Scientist: Which surface of this putative pterin-4-alpha-carbinolamine dehydratase is the 76-residue minibinder modelled against? These are the sequences.

Target: MIGVGLGVGLGLNASRAIAVPELLSGDVILARLRDDLPDWRVINGQSLACTYQFDNFVEAIAFVNRLVEPAEAAAHHPDLTINYNRVALLLSTHDAGGLTELDFRVAQAARAATNPDGQPLTCLSNAL

Starting binder: PNFKIVEHSFDEEDFSPEQKKEIRRAMRELVKRLEETDEDEAKIRLSKGYVLYAYRKSKDILRFILVYNPDEEEQQ

Co-folded model of the target and the binder:
Amino acid sequence: MIGVGLGVGLGLNASRAIAVPELLSGDVILARLRDDLPDWRVINGQSLACTYQFDNFVEAIAFVNRLVEPAEAAAHHPDLTINYNRVALLLSTHDAGGLTELDFRVAQAARAATNPDGQPLTCLSNAL
Amino acid sequence: PNFKIVEHSFDEEDFSPEQKKEIRRAMRELVKRLEETDEDEAKIRLSKGYVLYAYRKSKDILRFILVYNPDEEEQQ
Repeated sequence: MIGVGLGVGLGLNASRAIAVPELLSGDVILARLRDDLPDWRVINGQSLACTYQFDNFVEAIAFVNRLVEPAEAAAHHPDLTINYNRVALLLSTHDAGGLTELDFRVAQAARAATNPDGQPLTCLSNAL
Repeated sequence: PNFKIVEHSFDEEDFSPEQKKEIRRAMRELVKRLEETDEDEAKIRLSKGYVLYAYRKSKDILRFILVYNPDEEEQQ
């Protein structure tokens, strides 16, 4: 009777504790958008998207270079499209099939990286 | 409580006509619920693993967010 006193040898929770980031609940996603990324969009219910516009190509590339460290630290990287002075970002966690904490972590780092010395930029409306 | 501006955080072009009809019906229902209560946000589950959220961005602006999470709660 005692042998399975721990009873949890079934590894059920161990699987949940390993690696794969869990999908965020819709309530958490709502709160994170409202509080942290008020101008970002959710695409297809599964991705975060934003396009930032810079003064010129040099500044757009400098922004992309500032994303390297946080993306590498999170081991989680945005899809990037660069059109001259505009950088479009798309974040999703494919292994989870939607949005996880990693998507928000990298998106918030990207927002801060738009203007490290001042107010973050605002996503372009209707720009993809 | 009358909302003068409705904003979306999703692109309706990504959905089938049937899904768009479902979303629009859900949006009307959420507006009605927020107008009838003092709550600042509400949600309604849709087909295919989606949940539509509505919240007051300001006293005049209501924002909708569509989220895909089929495992939310009891697996929904």

Colleague: A patch made of a helix, a short stretch of sheet and nearby loops. All the structures and binding outcomes here are computed, not measured. The starting binder has no reliable placement on the target. Each mutant is compared with the parent, meaning the best design so far.

Scientist: Does Y55G make the binder bind the target better?

Colleague: No, predicted binding stays about the same. The binder's third strand loses an aromatic ring, but neither version settles into a position whose contacts can be trusted. The parent stays.

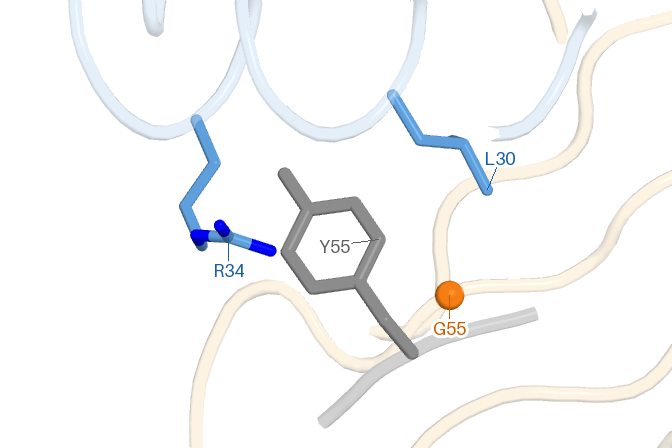
Y55G with target Leu30 and Arg34, the old side chain in gray, the new in orange and target residues in blue. Throughout, dashed lines are the polar contacts of just the one model drawn; the text counts only contacts that most of the models share.

Scientist: Tell me whether the S9L mutant gains or loses affinity.

Colleague: Neither; predicted affinity is essentially unchanged, and the edit is dropped. A small polar residue in a binder loop becomes larger and hydrophobic, and the placement remains uncertain.

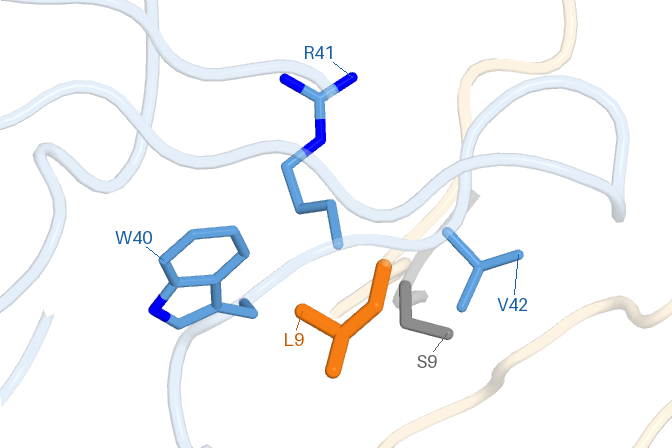
S9L with target Trp40, Arg41 and Val42.

Scientist: Predict the consequence of Y50Q for target engagement.

Colleague: Weaker engagement is predicted, so binder Tyr50 stays. A flexible amide replaces a ring on the third strand. With neither version reliably docked, contacts cannot explain the loss.

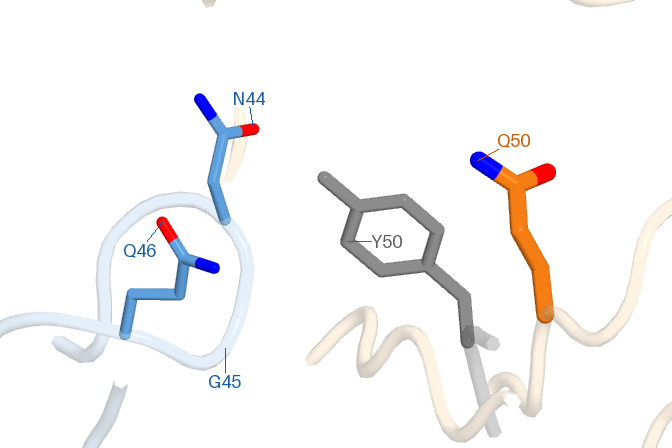
Y50Q with target Asn44, Gly45 and Gln46.

Scientist: If the parent acquires E72D, which direction does binding move?

Colleague: Probably nowhere; the prediction is flat. This binder loop residue keeps its negative charge and shortens by one carbon. No dependable binding mode emerges, and the parent stands.

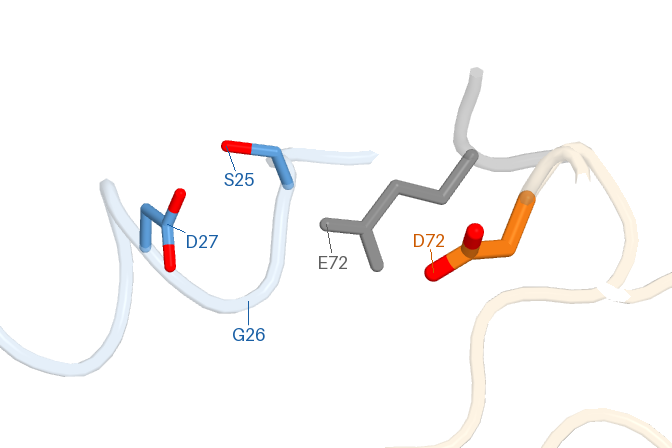
E72D with target Ser25, Gly26 and Asp27.

Scientist: Suppose F15N goes in. What happens to binding?

Colleague: Modelled binding stays put. A binder loop trades a hydrophobic ring for a small amide, and the complex is still poorly defined. Phe15 remains.

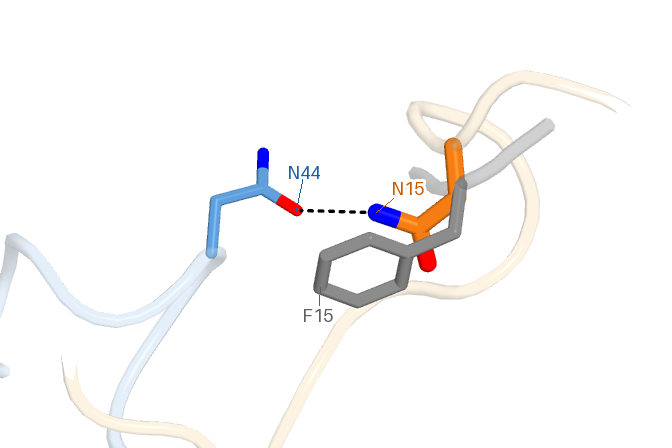
F15N with target Asn44.

Scientist: Would a mutant with K57M and V67Q bind more weakly than the parent, or more strongly?

Colleague: More weakly, by prediction, so neither is kept. The binder's third strand loses a positive charge, and its fourth swaps a strand-favoring hydrophobic residue for a polar one. The docking is too uncertain to say why that hurts.

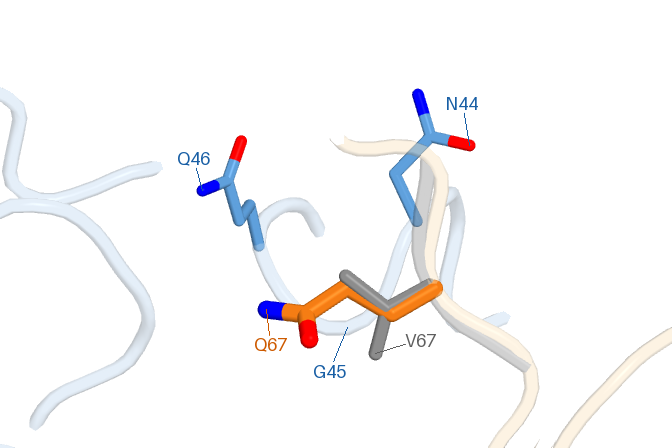
V67Q with target Asn44, Gly45 and Gln46, the old binder laid onto the new pose.

Scientist: Does N69D improve binding?

Colleague: Yes, predicted binding goes up sharply, and this mutant becomes the parent. The binder now has a well-defined position. Its Asp69, in the loop after the fourth strand, rests against target Ser25 and Gly26 and hydrogen-bonds to the Gly26 backbone. Gly26 lies at the start of a helix, where exposed backbone NH groups welcome a negative charge, which may be why aspartate outdoes asparagine.

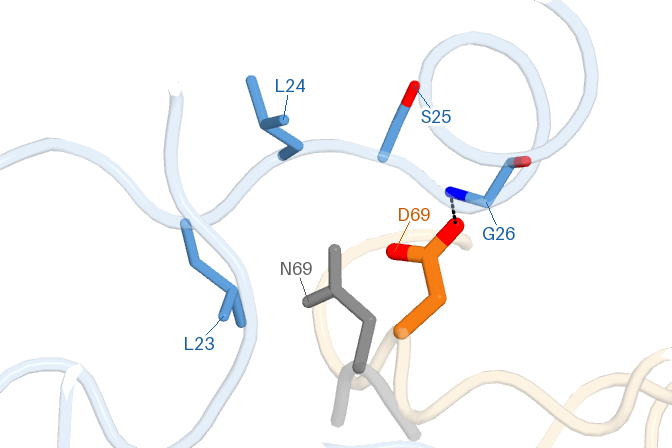
N69D with target Leu23, Leu24, Ser25 and Gly26.

Scientist: Does the Y53F mutant gain or lose affinity?

Colleague: It loses a great deal of predicted affinity, so Tyr53 stays. On the binder's third strand, this tyrosine lies against target Gly26, Asp27 and Leu30, and hydrogen-bonds to the side chain and backbone of Asp27. Phenylalanine keeps the packing but cannot make those bonds. A ring here seems to need its hydroxyl.

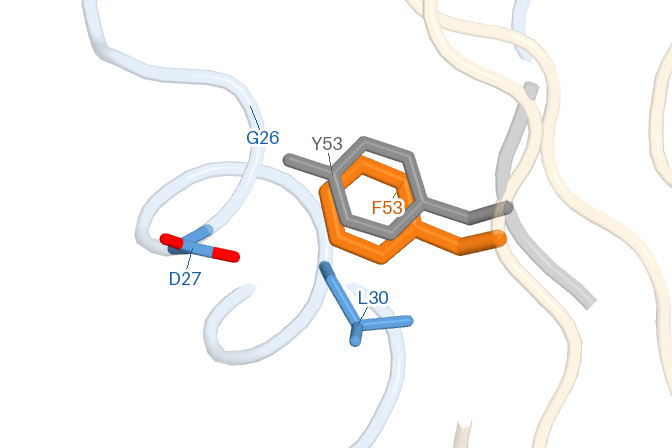
Y53F with target Gly26, Asp27 and Leu30.

Scientist: What do F15S and L66Y together do to engagement?

Colleague: No real change is predicted, and neither is adopted. Binder Phe15 touches target Asn44, whereas serine finds no lasting partner. Binder position 66 only grazes target Val42 and Gly45, as leucine or as tyrosine. Other contacts come and go, so opposing effects could be cancelling.

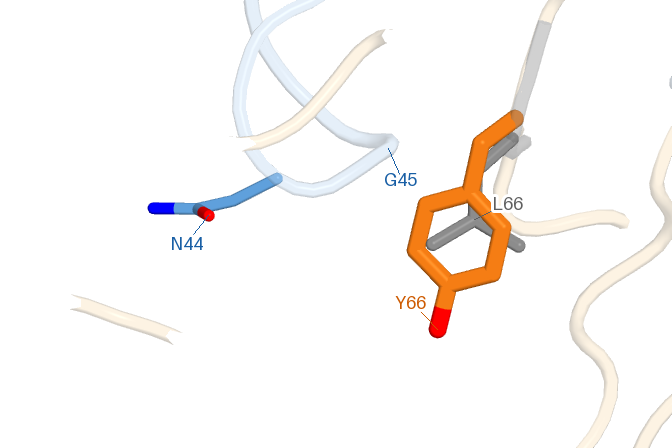
L66Y with target Asn44 and Gly45.

Scientist: If the present parent acquires S9L, which way does binding move?

Colleague: Upward, in the prediction, and Leu9 joins Asp69 in the parent. Binder Ser9 sits against target Arg41 and Val42, while Leu9 makes a backbone-to-backbone hydrogen bond with Val42. Binder His8 and Phe10 gain backbone hydrogen bonds to target Arg41, and binder Asp11 gains a salt bridge to it, although the fourth strand loses some contacts. Leucine may shape the loop to lie along the target's strand. The same edit is neutral in the starting binder, so its benefit appears to depend on Asp69.

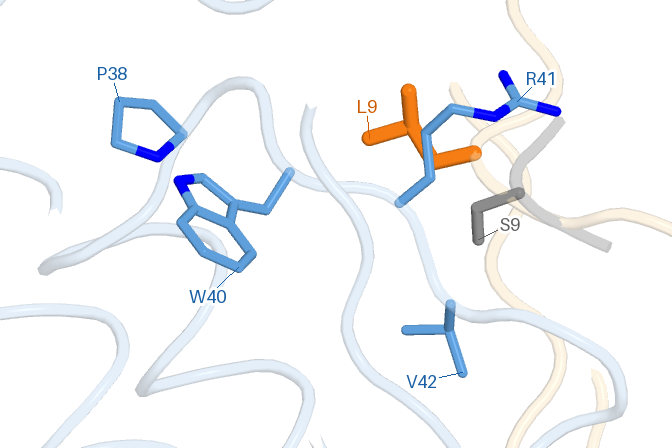
S9L with target Pro38, Trp40, Arg41 and Val42.

Scientist: Say D11A is introduced. What happens?

Colleague: Computed binding decreases steeply, and the edit is discarded. In the binder's loop, Asp11 forms a salt bridge with target Arg41, pairs backbones with Val42 and touches Ile43. Alanine loses all of that and merely brushes target Asn44. Since even the backbone bond goes, the loop probably shifts as well as losing charge.

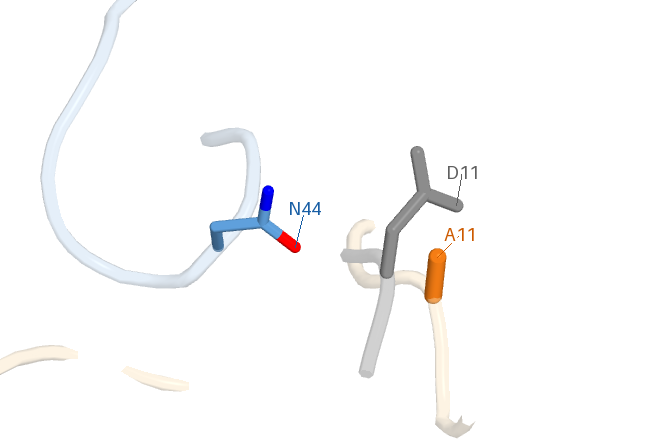
D11A with target Asn44, the old binder laid onto the new pose.

Scientist: Would H8Q with L66V be weaker than the parent, or stronger?

Colleague: Stronger, according to the prediction, and both carry forward. Binder position 8, on the first strand, keeps its backbone hydrogen bond to target Arg41, and position 66 still only skims target Val42 and Gly45. Elsewhere, binder Ile65 reaches target Leu30, binder Asp14 moves its hydrogen bond to the backbone of target Asn44, and binder Asp11 loses its salt bridge. That bridge therefore looks dispensable. Neither edit can be credited alone.

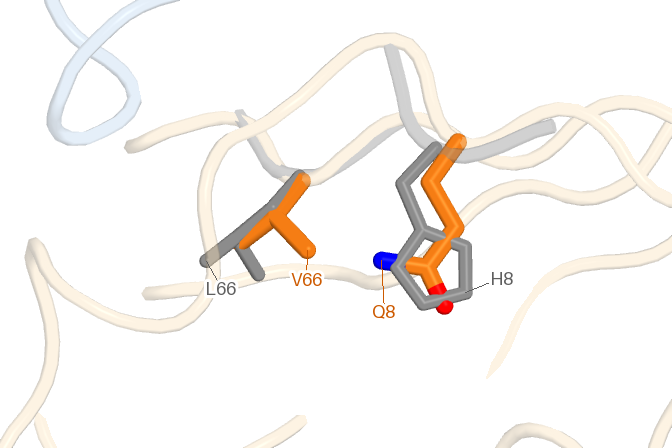
H8Q and L66V, with no target residue close enough to be drawn.

Scientist: On this parent, does Y53F gain or lose affinity?

Colleague: It loses predicted affinity, though less severely than before, and is set aside. The ring again covers target Gly26, Asp27 and Leu30 without the hydrogen bonds to Asp27, which supports the same reading of the hydroxyl.

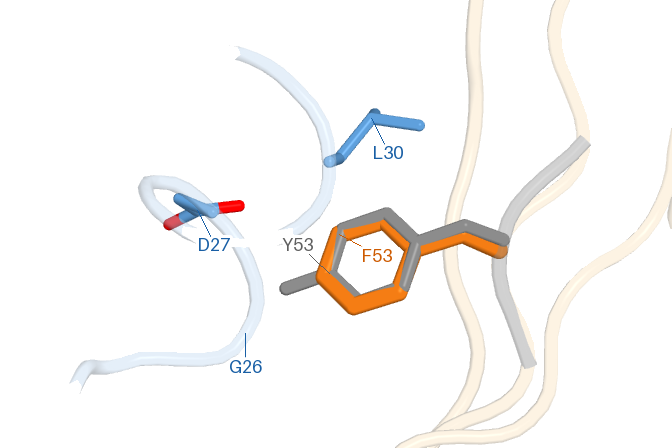
Y53F with target Gly26, Asp27 and Leu30.

Scientist: Predict how E41T affects engagement.

Colleague: No change is expected, so the parent stands. Glu41, on the binder's second strand, forms a salt bridge with target Arg34; threonine leans on target Leu30 instead. The new contact may compensate, or the bridge may be worth little in water.

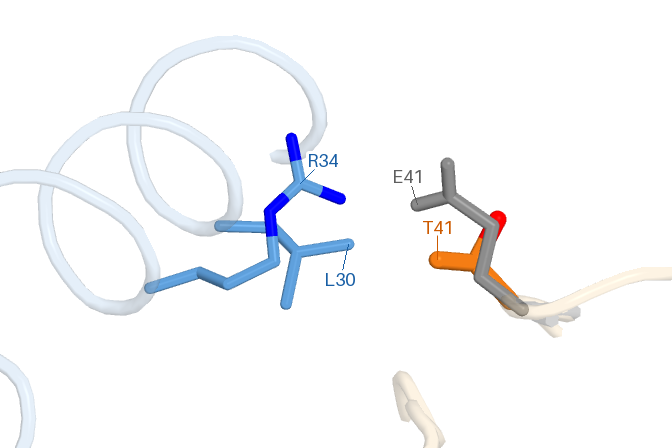
E41T with target Leu30 and Arg34.

Scientist: If the parent takes on Q8S and Y53H, where does binding go?

Colleague: Downward, as modelled, and both are dropped. Binder Ser8 preserves the backbone bond to target Arg41. Binder His53 keeps tyrosine's packing but not its hydrogen bonds to target Asp27. That resembles the phenylalanine result and points to position 53, although the serine could contribute.

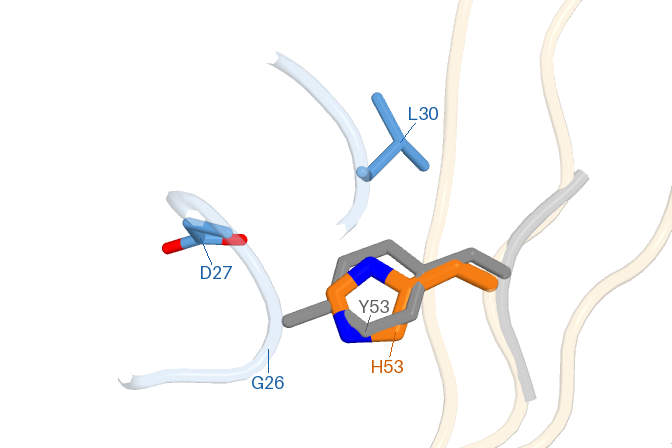
Y53H with target Gly26, Asp27 and Leu30.

Scientist: Suppose R63K and V66E go in together. What happens to binding?

Colleague: Predicted binding decreases greatly, so the parent is retained. Both sit on the binder's fourth strand. Lysine keeps arginine's hydrogen bond to the backbone of target Pro38, and glutamate, like valine, hardly meets target Val42 and Gly45. Binder Ile65 loses target Leu30, but the contacts explain little of so large a drop. A charge at 66 might unsettle the strand, though the two effects cannot be separated.

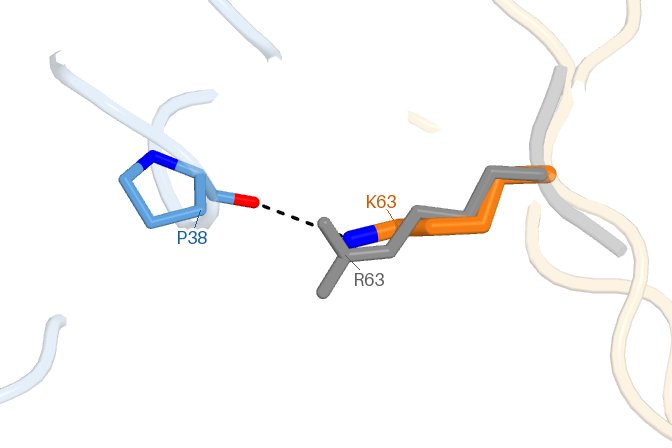
R63K with target Pro38.

Scientist: Would V67A with Q76Y bind more weakly or more strongly?

Colleague: Far more weakly, in the prediction, and neither is kept. Binder position 76, at the chain's end, has no stable contact either way. Binder Ala67 still touches target Ile29, but binder Ile65 slips from target Leu30 to Val42, and binder Tyr53 trades its bond to the target's Asp27 side chain for one to the Gly26 backbone. Valine's bulk may keep the sheet seated against the helix, but this pair does not isolate it.

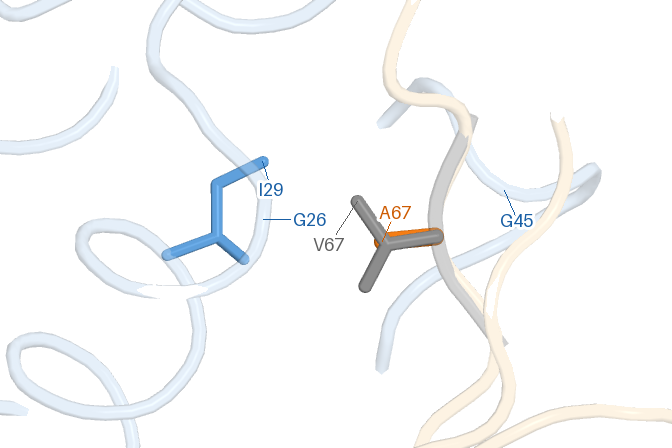
V67A with target Gly26, Ile29 and Gly45.

Scientist: Does L52A make binding better?

Colleague: No, computed binding stays about the same, and the parent is unchanged. Neither side chain at this third-strand position steadily touches the target. Binder Tyr50 gains a hydrogen bond to target Gln46, with no evident benefit.

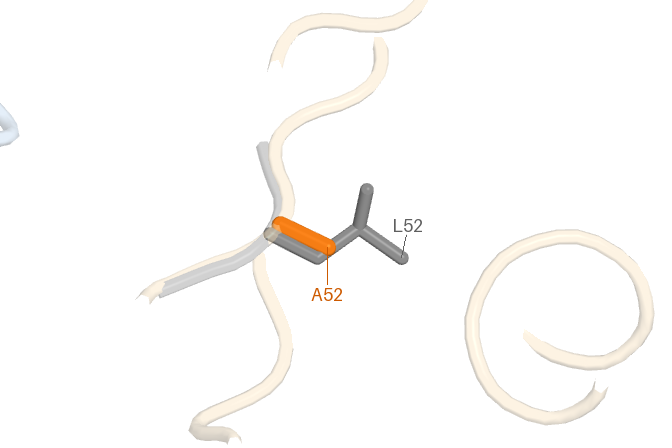
L52A, with no target residue close enough to be drawn.

Scientist: Tell me whether E41N with Y53L gains or loses affinity.

Colleague: Neither; predicted affinity is about level, so the parent stays. Binder position 41 exchanges its salt bridge with target Arg34 for contact with Leu30. Binder Leu53 lies against target Gly26 and Leu30 but leaves Asp27 altogether. The Asp27 hydrogen bonds are thus not always required. Perhaps the costly thing is covering that carboxylate without bonding to it, as phenylalanine and histidine do, or perhaps Asn41 compensates.

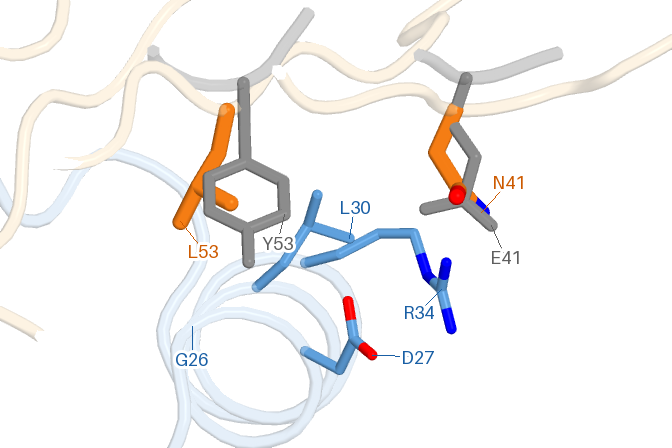
Y53L and E41N with target Gly26, Asp27, Leu30 and Arg34.

Scientist: Which design comes out best overall?

Colleague: The one carrying H8Q, S9L, L66V and N69D. It is predicted to bind far better than the start, with a confidently modelled interface.

Its sequence is: PNFKIVEQLFDEEDFSPEQKKEIRRAMRELVKRLEETDEDEAKIRLSKGYVLYAYRKSKDILRFIVVYDPDEEEQQ

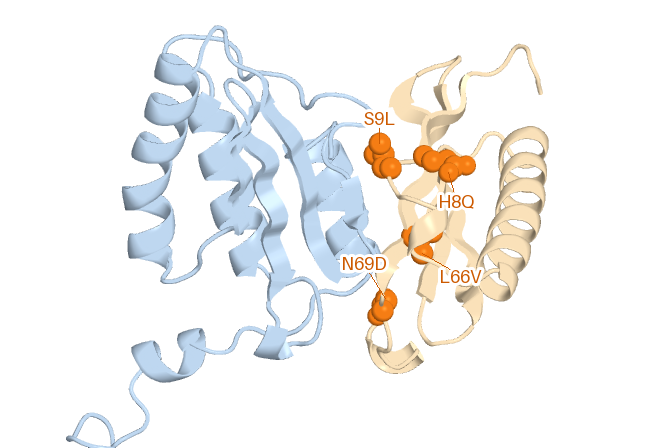
The whole final complex, with the target pale blue, the binder pale orange and side chains that differ from the start as orange spheres.

Scientist: So what does this target want from a binder?

Colleague: At the start of the target's helix, the predictions favor aspartate at binder position 69, bonding to the Gly26 backbone. Along that helix they favor binder Tyr53, whose hydroxyl reaches target Asp27, and hydrophobic packing from binder Val67 on target Ile29 and binder Ile65 on target Leu30 and Leu33. Binder Lys43 pairs with target Asp27, and binder Tyr55 covers target Leu30 and Arg34, though no mutant of a docked parent probes Lys43, Tyr55 or Ile65.

From target Arg41 to Gly45, the modelled recognition runs largely through backbone hydrogen bonds. There the predictions favor binder Leu9 once Asp69 is present, aspartate over alanine at 11, and Gln8 together with Val66. Binder positions 41 and 52 tolerate the changes tried.

The predictions argue against phenylalanine at binder position 53 and, less certainly because they come with other edits, against histidine at 53, glutamate at 66, and alanine or glutamine at 67.